Interviewer: The target is a glycosyltransferase subfamily 4-like N-terminal domain-containing protein from Cyanophyceae: MNWDNNSIVIHSNFPFHVEDWAYPSLKKGIGGSEEAIIYLSQELVRLGYQVTVFNKCGDMEGEYNRVVYKSVDKFNPQDNFNIFIFHRAWTQPMQMKVKAKKLRFGYTTTLNYFRQ

The starting nanobody, numbered sequentially along its chain, is: QVQLQESGGGLVQAGGSLRLSCAVSGIPASTTLTYWYRQAPGKQRELVAIIYSVGYPVWADSAKGRFTISRDNTKNTVYLQMDNLKPEDTAVYYCNAYKSRSEYWGQGTQVTVSS

Designer: Every structure and outcome here comes from prediction rather than measurement.

Interviewer: What does I50→Y/Y52→H do in the binder's CDR2?

Designer: Predicted affinity is far lower. Originally, I50 rests against target W90 and M94, while Y52 hydrogen-bonds to target H11 and N13 and contacts F75, P77 and M96. The variant has no reliable pose, so crowding at 50 and lost reach at 52 are only guesses.

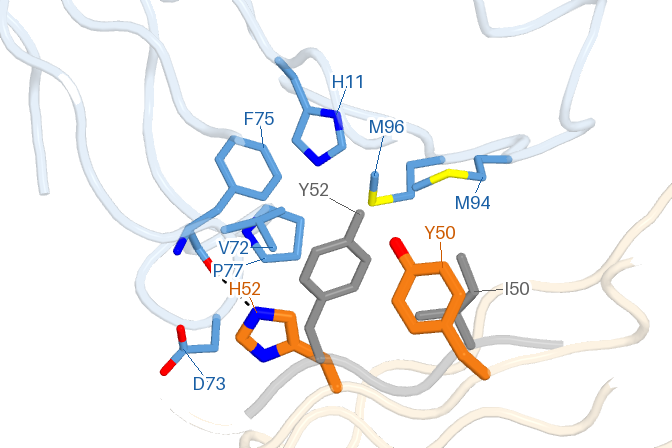
I50→Y/Y52→H is shown near target H11, F75 and M94, with old side chains gray, new ones orange and target residues blue. Dashes in these pictures mark polar contacts in a single prediction; some don't hold up in repeat predictions, and the text doesn't count them.

Interviewer: And L33→E/R101→L, in CDR1 and CDR3?

Designer: Predicted affinity is again much lower. L33 lies against target V72 and D73, and R101 forms a salt bridge with target D59. The new placement is uncertain, but glutamate may repel D73, and leucine cannot form that bridge.

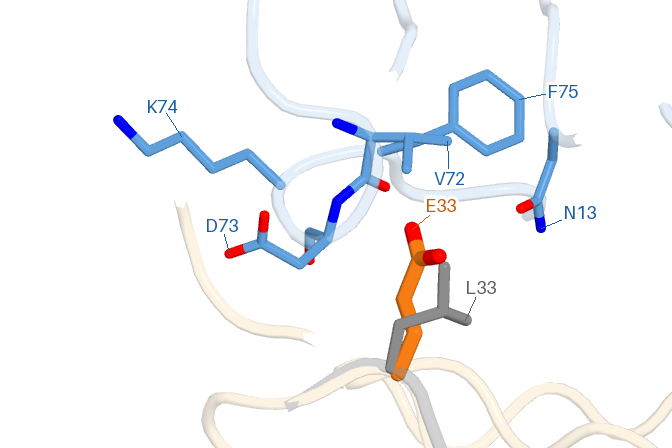
L33→E is overlaid on the earlier pose beside target V72 and D73.

Interviewer: How about Y98→W/S100→E in CDR3?

Designer: That lowers predicted affinity. Y98 contacts target K56, V72 and D73; tryptophan trades V72 for H17 and hydrogen-bonds to S71 and D73. E100 keeps serine's backbone bond to target D73, adds one to S71 and touches K74. These gains don't explain the decline, though binder Y35 loses target P15.

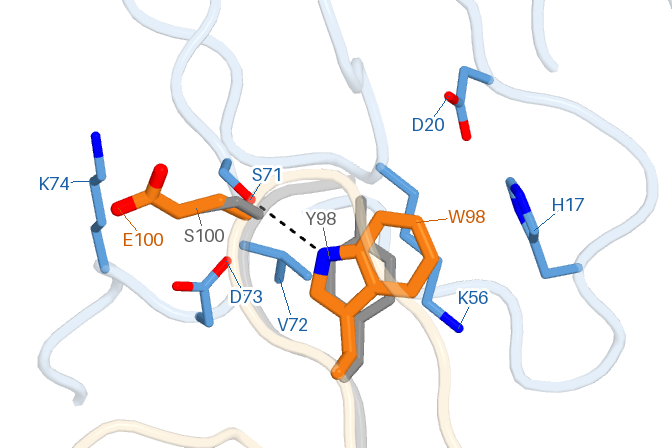
Y98→W/S100→E appears with target H17, K56, S71 and D73.

Interviewer: What happens with L33→V/Y52→M?

Designer: Modelled affinity falls sharply. The shorter V33 keeps target D73 but loses V72. M52 retains only target P77, giving up tyrosine's hydrogen bonds and other packing. Hydrophobicity alone seems insufficient here.

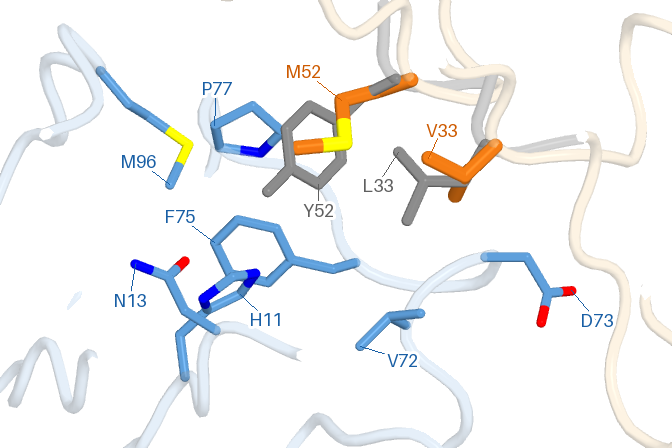
L33→V/Y52→M is drawn with target H11, V72, D73 and P77.

Interviewer: And L33→F/Y98→K?

Designer: Predicted affinity is lower. F33 keeps leucine's partners, but K98 loses target V72 and D73 and touches only K56, a like charge that may repel it. Binder Y35 gains target F16, while binder Y37 loses its hydrogen bond to target P15's backbone.

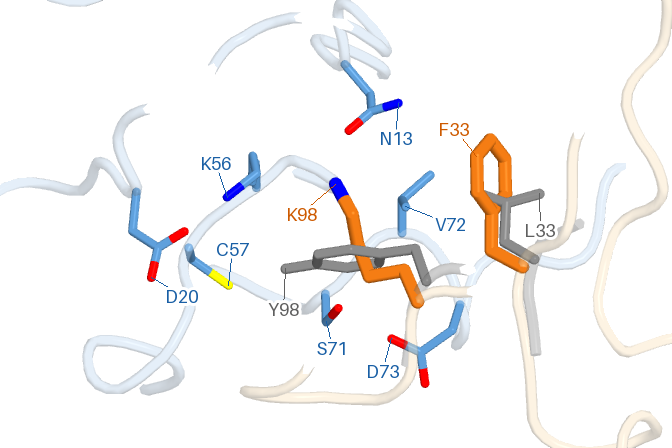
L33→F/Y98→K appears beside target K56, V72 and D73.

Interviewer: What about Y52→W/Y56→E in CDR2?

Designer: Expected affinity is far lower. Y56 normally lies against target P77 and Q78 and hydrogen-bonds to K97's backbone. Glutamate lacks that ring, and tryptophan lacks Y52's hydroxyl, but there is no dependable pose to show the consequences.

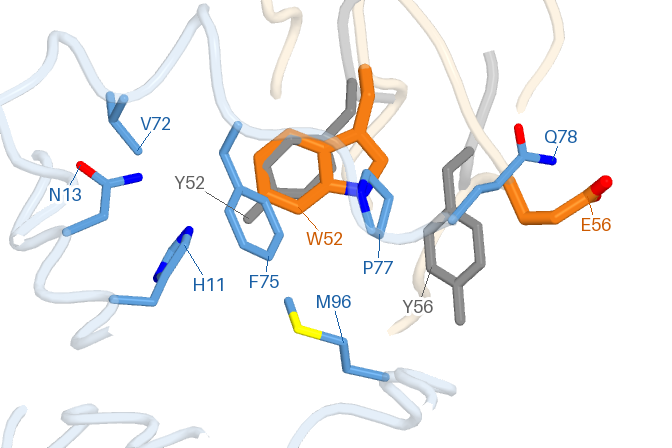
Y52→W/Y56→E is shown with target H11, P77 and Q78.

Interviewer: How does Y35→W/S53→A fare, in CDR1 and CDR2?

Designer: Predicted affinity is higher, making this the incumbent. W35 gives up tyrosine's hydrogen bond to target N13, keeps P15 and gains F14. A53 loses serine's bond to target D73's backbone and only grazes that residue. Binder L33 and I50 also gain target F14, and binder E46 reaches target Q92, although binder Y37 loses its backbone-directed bond to target P15. Burying F14's nonpolar ring may outweigh the lost bonds, but neither mutation is isolated.

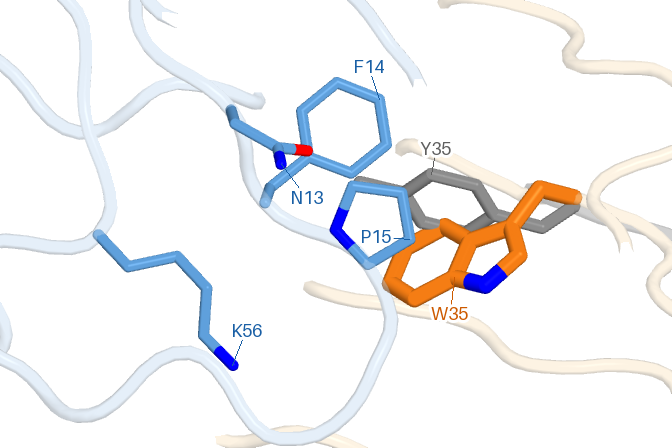
Y35→W appears with target N13, F14 and P15.

Interviewer: From there, what does Y56→R/Y98→F do?

Designer: It brings a large drop in predicted affinity. F98 keeps tyrosine's partners, whereas R56 loses target P77 and K97 and merely brushes Q78. Contacts around target F16 rearrange, and binder L47 and I50 both lose target W90, suggesting a loosened hydrophobic patch.

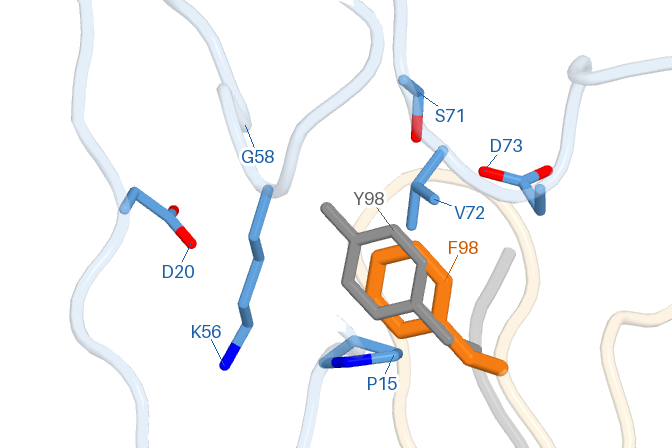
Y98→F is drawn beside target K56, V72 and D73.

Interviewer: And Y98→L/R101→K?

Designer: This variant has higher predicted affinity and becomes the incumbent. L98 keeps only target D73, shedding K56 and V72. K101 stays against target G58 but loses arginine's salt bridge to D59. The contacts don't explain the gain.

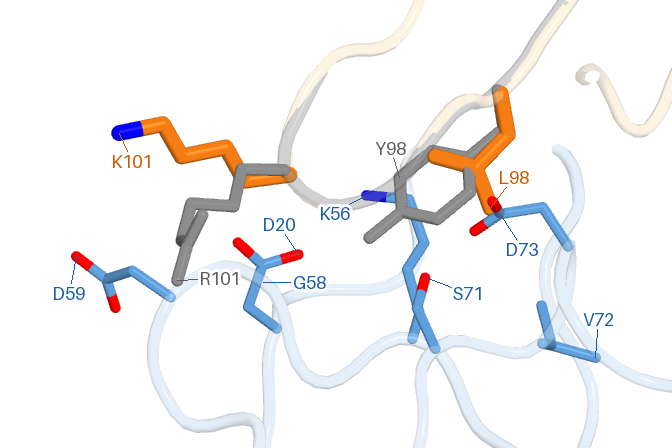
Y98→L/R101→K appears with target G58, D59 and D73.

Interviewer: What about L98→N/S100→Q?

Designer: Computed affinity is much lower. N98 replaces leucine's packing against target D73 with glancing contacts. S100's backbone bonds to target S71 and D73 in the incumbent; Q100 keeps the D73 bond, touches S71 and bonds to E61. Binder A60 loses target M94. The new bond may not repay the lost packing.

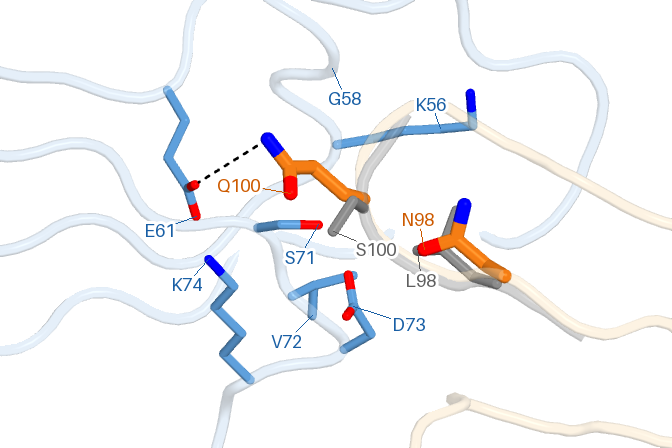
L98→N/S100→Q is shown with target E61, S71 and D73.

Interviewer: How does Y52→W/V54→I fare in CDR2?

Designer: Predicted affinity drops steeply. W52 keeps tyrosine's packing and adds target V72, but loses the H11 hydrogen bond. Position 54 shifts from target N76 to Q78. Binder R45 loses target F16, and binder L47 and I50 lose target W90, so the added bulk may disturb the wider fit.

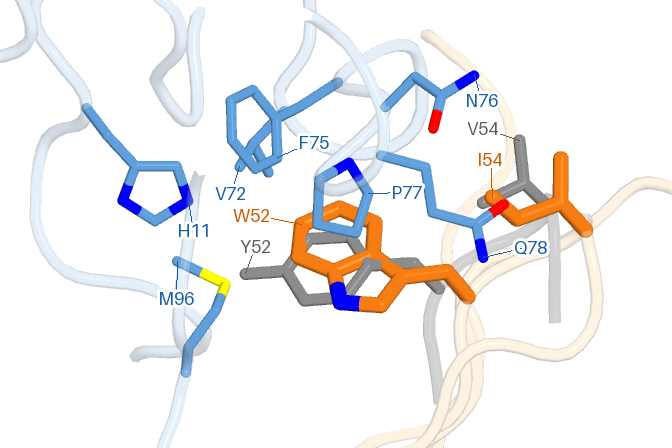
Y52→W/V54→I appears among target H11, V72, N76 and Q78.

Interviewer: And Y52→K/L98→F?

Designer: It is far lower in predicted affinity, with no trustworthy placement. Lysine would put a charge where Y52's ring meets nonpolar target F75, P77 and M96. How phenylalanine alters L98's contact with target D73 is unknown.

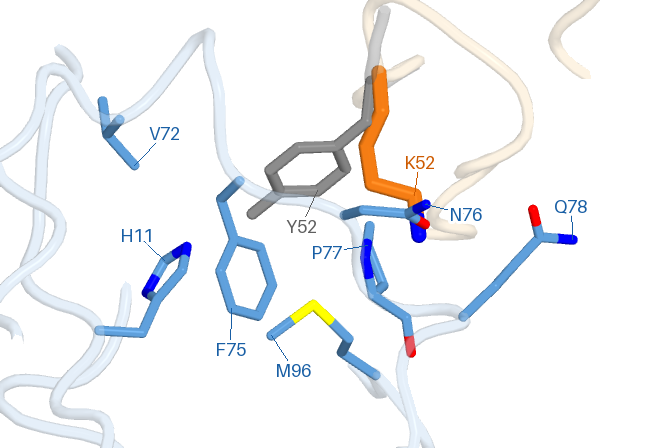
Y52→K is superimposed on the earlier pose near target F75, P77 and M96.

Interviewer: What comes of L33→K/I50→L?

Designer: Much lower modelled affinity. K33 retains target D73 but loses F14 and V72; L50 retains target M94 but loses F14 and W90. Binder W35, L47 and V58 also shed contacts. Both the new charge and leucine's different branching may fit this nonpolar surface poorly.

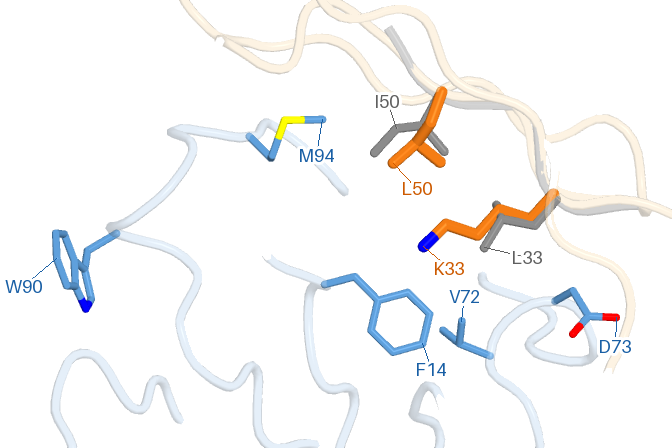
L33→K/I50→L is drawn with target F14, V72, W90 and M94.

Interviewer: And V54→M/Y56→E?

Designer: Predicted affinity ends up far below the incumbent's. M54 touches target N76, as valine does. E56 keeps target P77 and hydrogen-bonds to Q78, but loses the bond to K97's backbone. Tyrosine's length and flat surface probably suit this spot better.

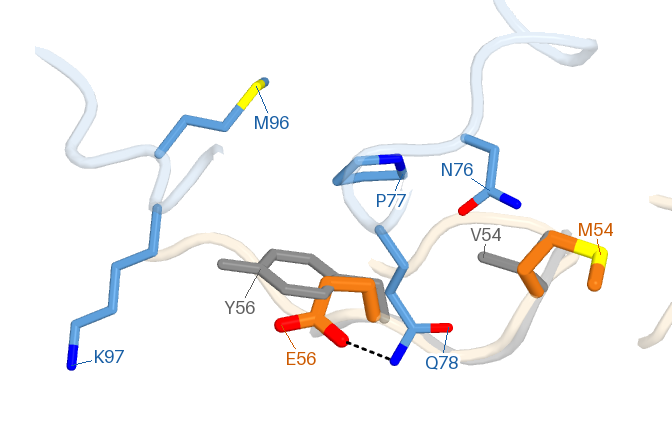
V54→M/Y56→E appears beside target N76, P77, Q78 and K97.

Interviewer: What about Y52→W/Y56→W?

Designer: Expected affinity is much lower, and the pose is unresolved. The incumbent's tyrosines hydrogen-bond to target H11 and K97's backbone, respectively. Larger rings without hydroxyls may be unable to reproduce that geometry.

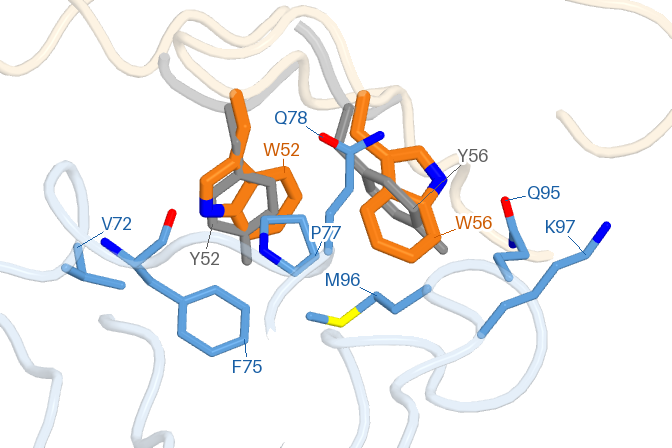
Y52→W/Y56→W is shown with target F75, P77, M96 and K97.

Interviewer: How about Y52→D/S100→D?

Designer: Predicted affinity falls heavily, and no new contacts can be trusted. D52 removes the ring that meets target F75, P77 and M96. D100 could bring a repelling charge near target D73, which S100 holds through its backbone.

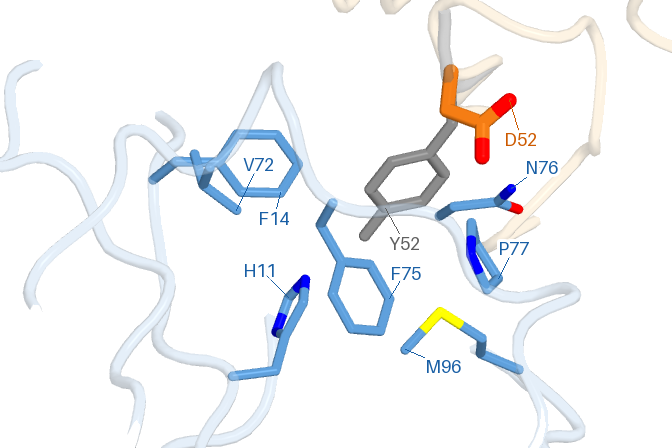
Y52→D is overlaid on the earlier pose near target H11, F75 and M96.

Interviewer: What does V54→T/L98→Y do?

Designer: It gives lower predicted affinity. T54 keeps valine's contact with target N76, and Y98 regains target K56 and V72 alongside D73, while binder R45 loses a hydrogen bond to target H17. Broader contact at 98 is evidently no guarantee, though either mutation could be responsible.

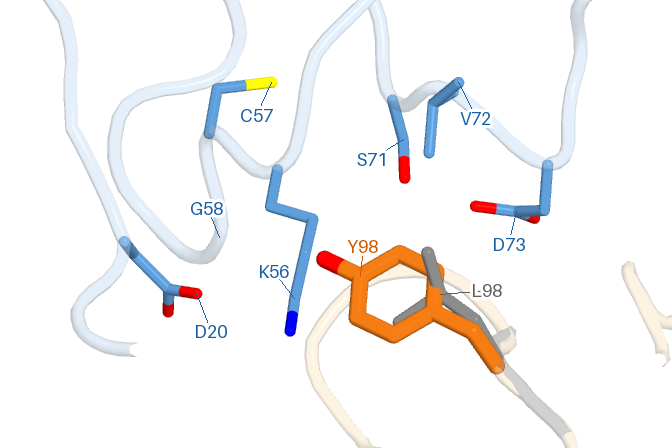
L98→Y appears with target K56, V72 and D73.

Interviewer: And A53→G/Y56→R?

Designer: Computed affinity is far lower, without a credible pose. A53 scarcely reaches target D73, but glycine might loosen CDR2. Arginine may fail to replace Y56's packing against target P77 and Q78 and its bond to K97.

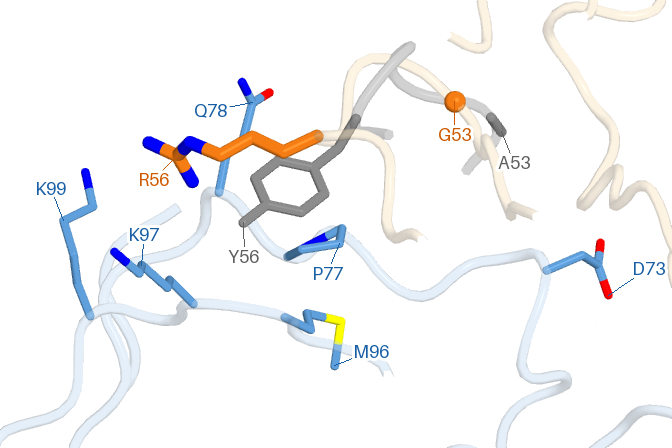
A53→G/Y56→R is laid over the earlier pose beside target D73, P77 and K97.

Interviewer: Which design is best overall?

Designer: The one carrying Y35→W/S53→A/Y98→L/R101→K, with a confidently modelled interface and higher predicted affinity than the start: QVQLQESGGGLVQAGGSLRLSCAVSGIPASTTLTWWYRQAPGKQRELVAIIYAVGYPVWADSAKGRFTISRDNTKNTVYLQMDNLKPEDTAVYYCNALKSKSEYWGQGTQVTVSS

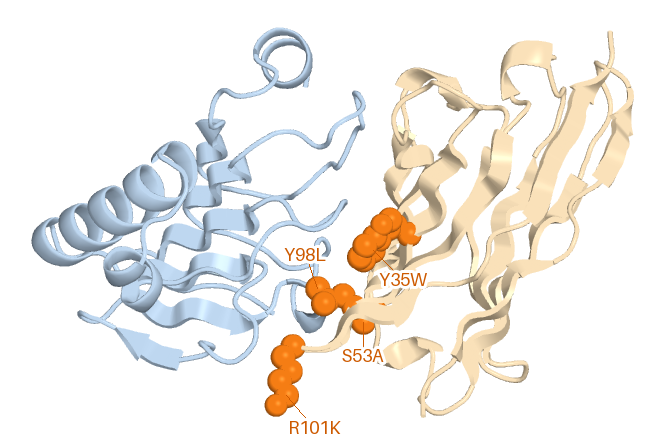
The whole final complex shows the target in pale blue, the binder in pale orange and side chains differing from the start as orange spheres.

Interviewer: What does this target want from a binder?

Designer: The predictions favor a fitted hydrophobic surface. Binder L33, W35 and I50 surround target F14, while binder Y37, L47 and V58 help cover target P15, F16, W90 and M94. In CDR2, they favor tyrosines at 52 and 56, combining ring packing around target P77 with hydrogen bonds to H11 and K97's backbone, alongside compact binder A53 and V54.

In CDR3, the favored combination is leucine at 98, lysine at 101 and serine at 100, whose backbone bonds to target S71 and D73. Further polar contacts join binder E103 to target K56, binder R45 to target H17, and binder D61 to target P93 and Q95, though no variant tests these.

The predictions argue against replacing either CDR2 tyrosine, even with tryptophan, putting a charge at binder position 33, reshaping I50 or making position 100 acidic. Because every variant pairs two mutations, each single-position preference remains an inference.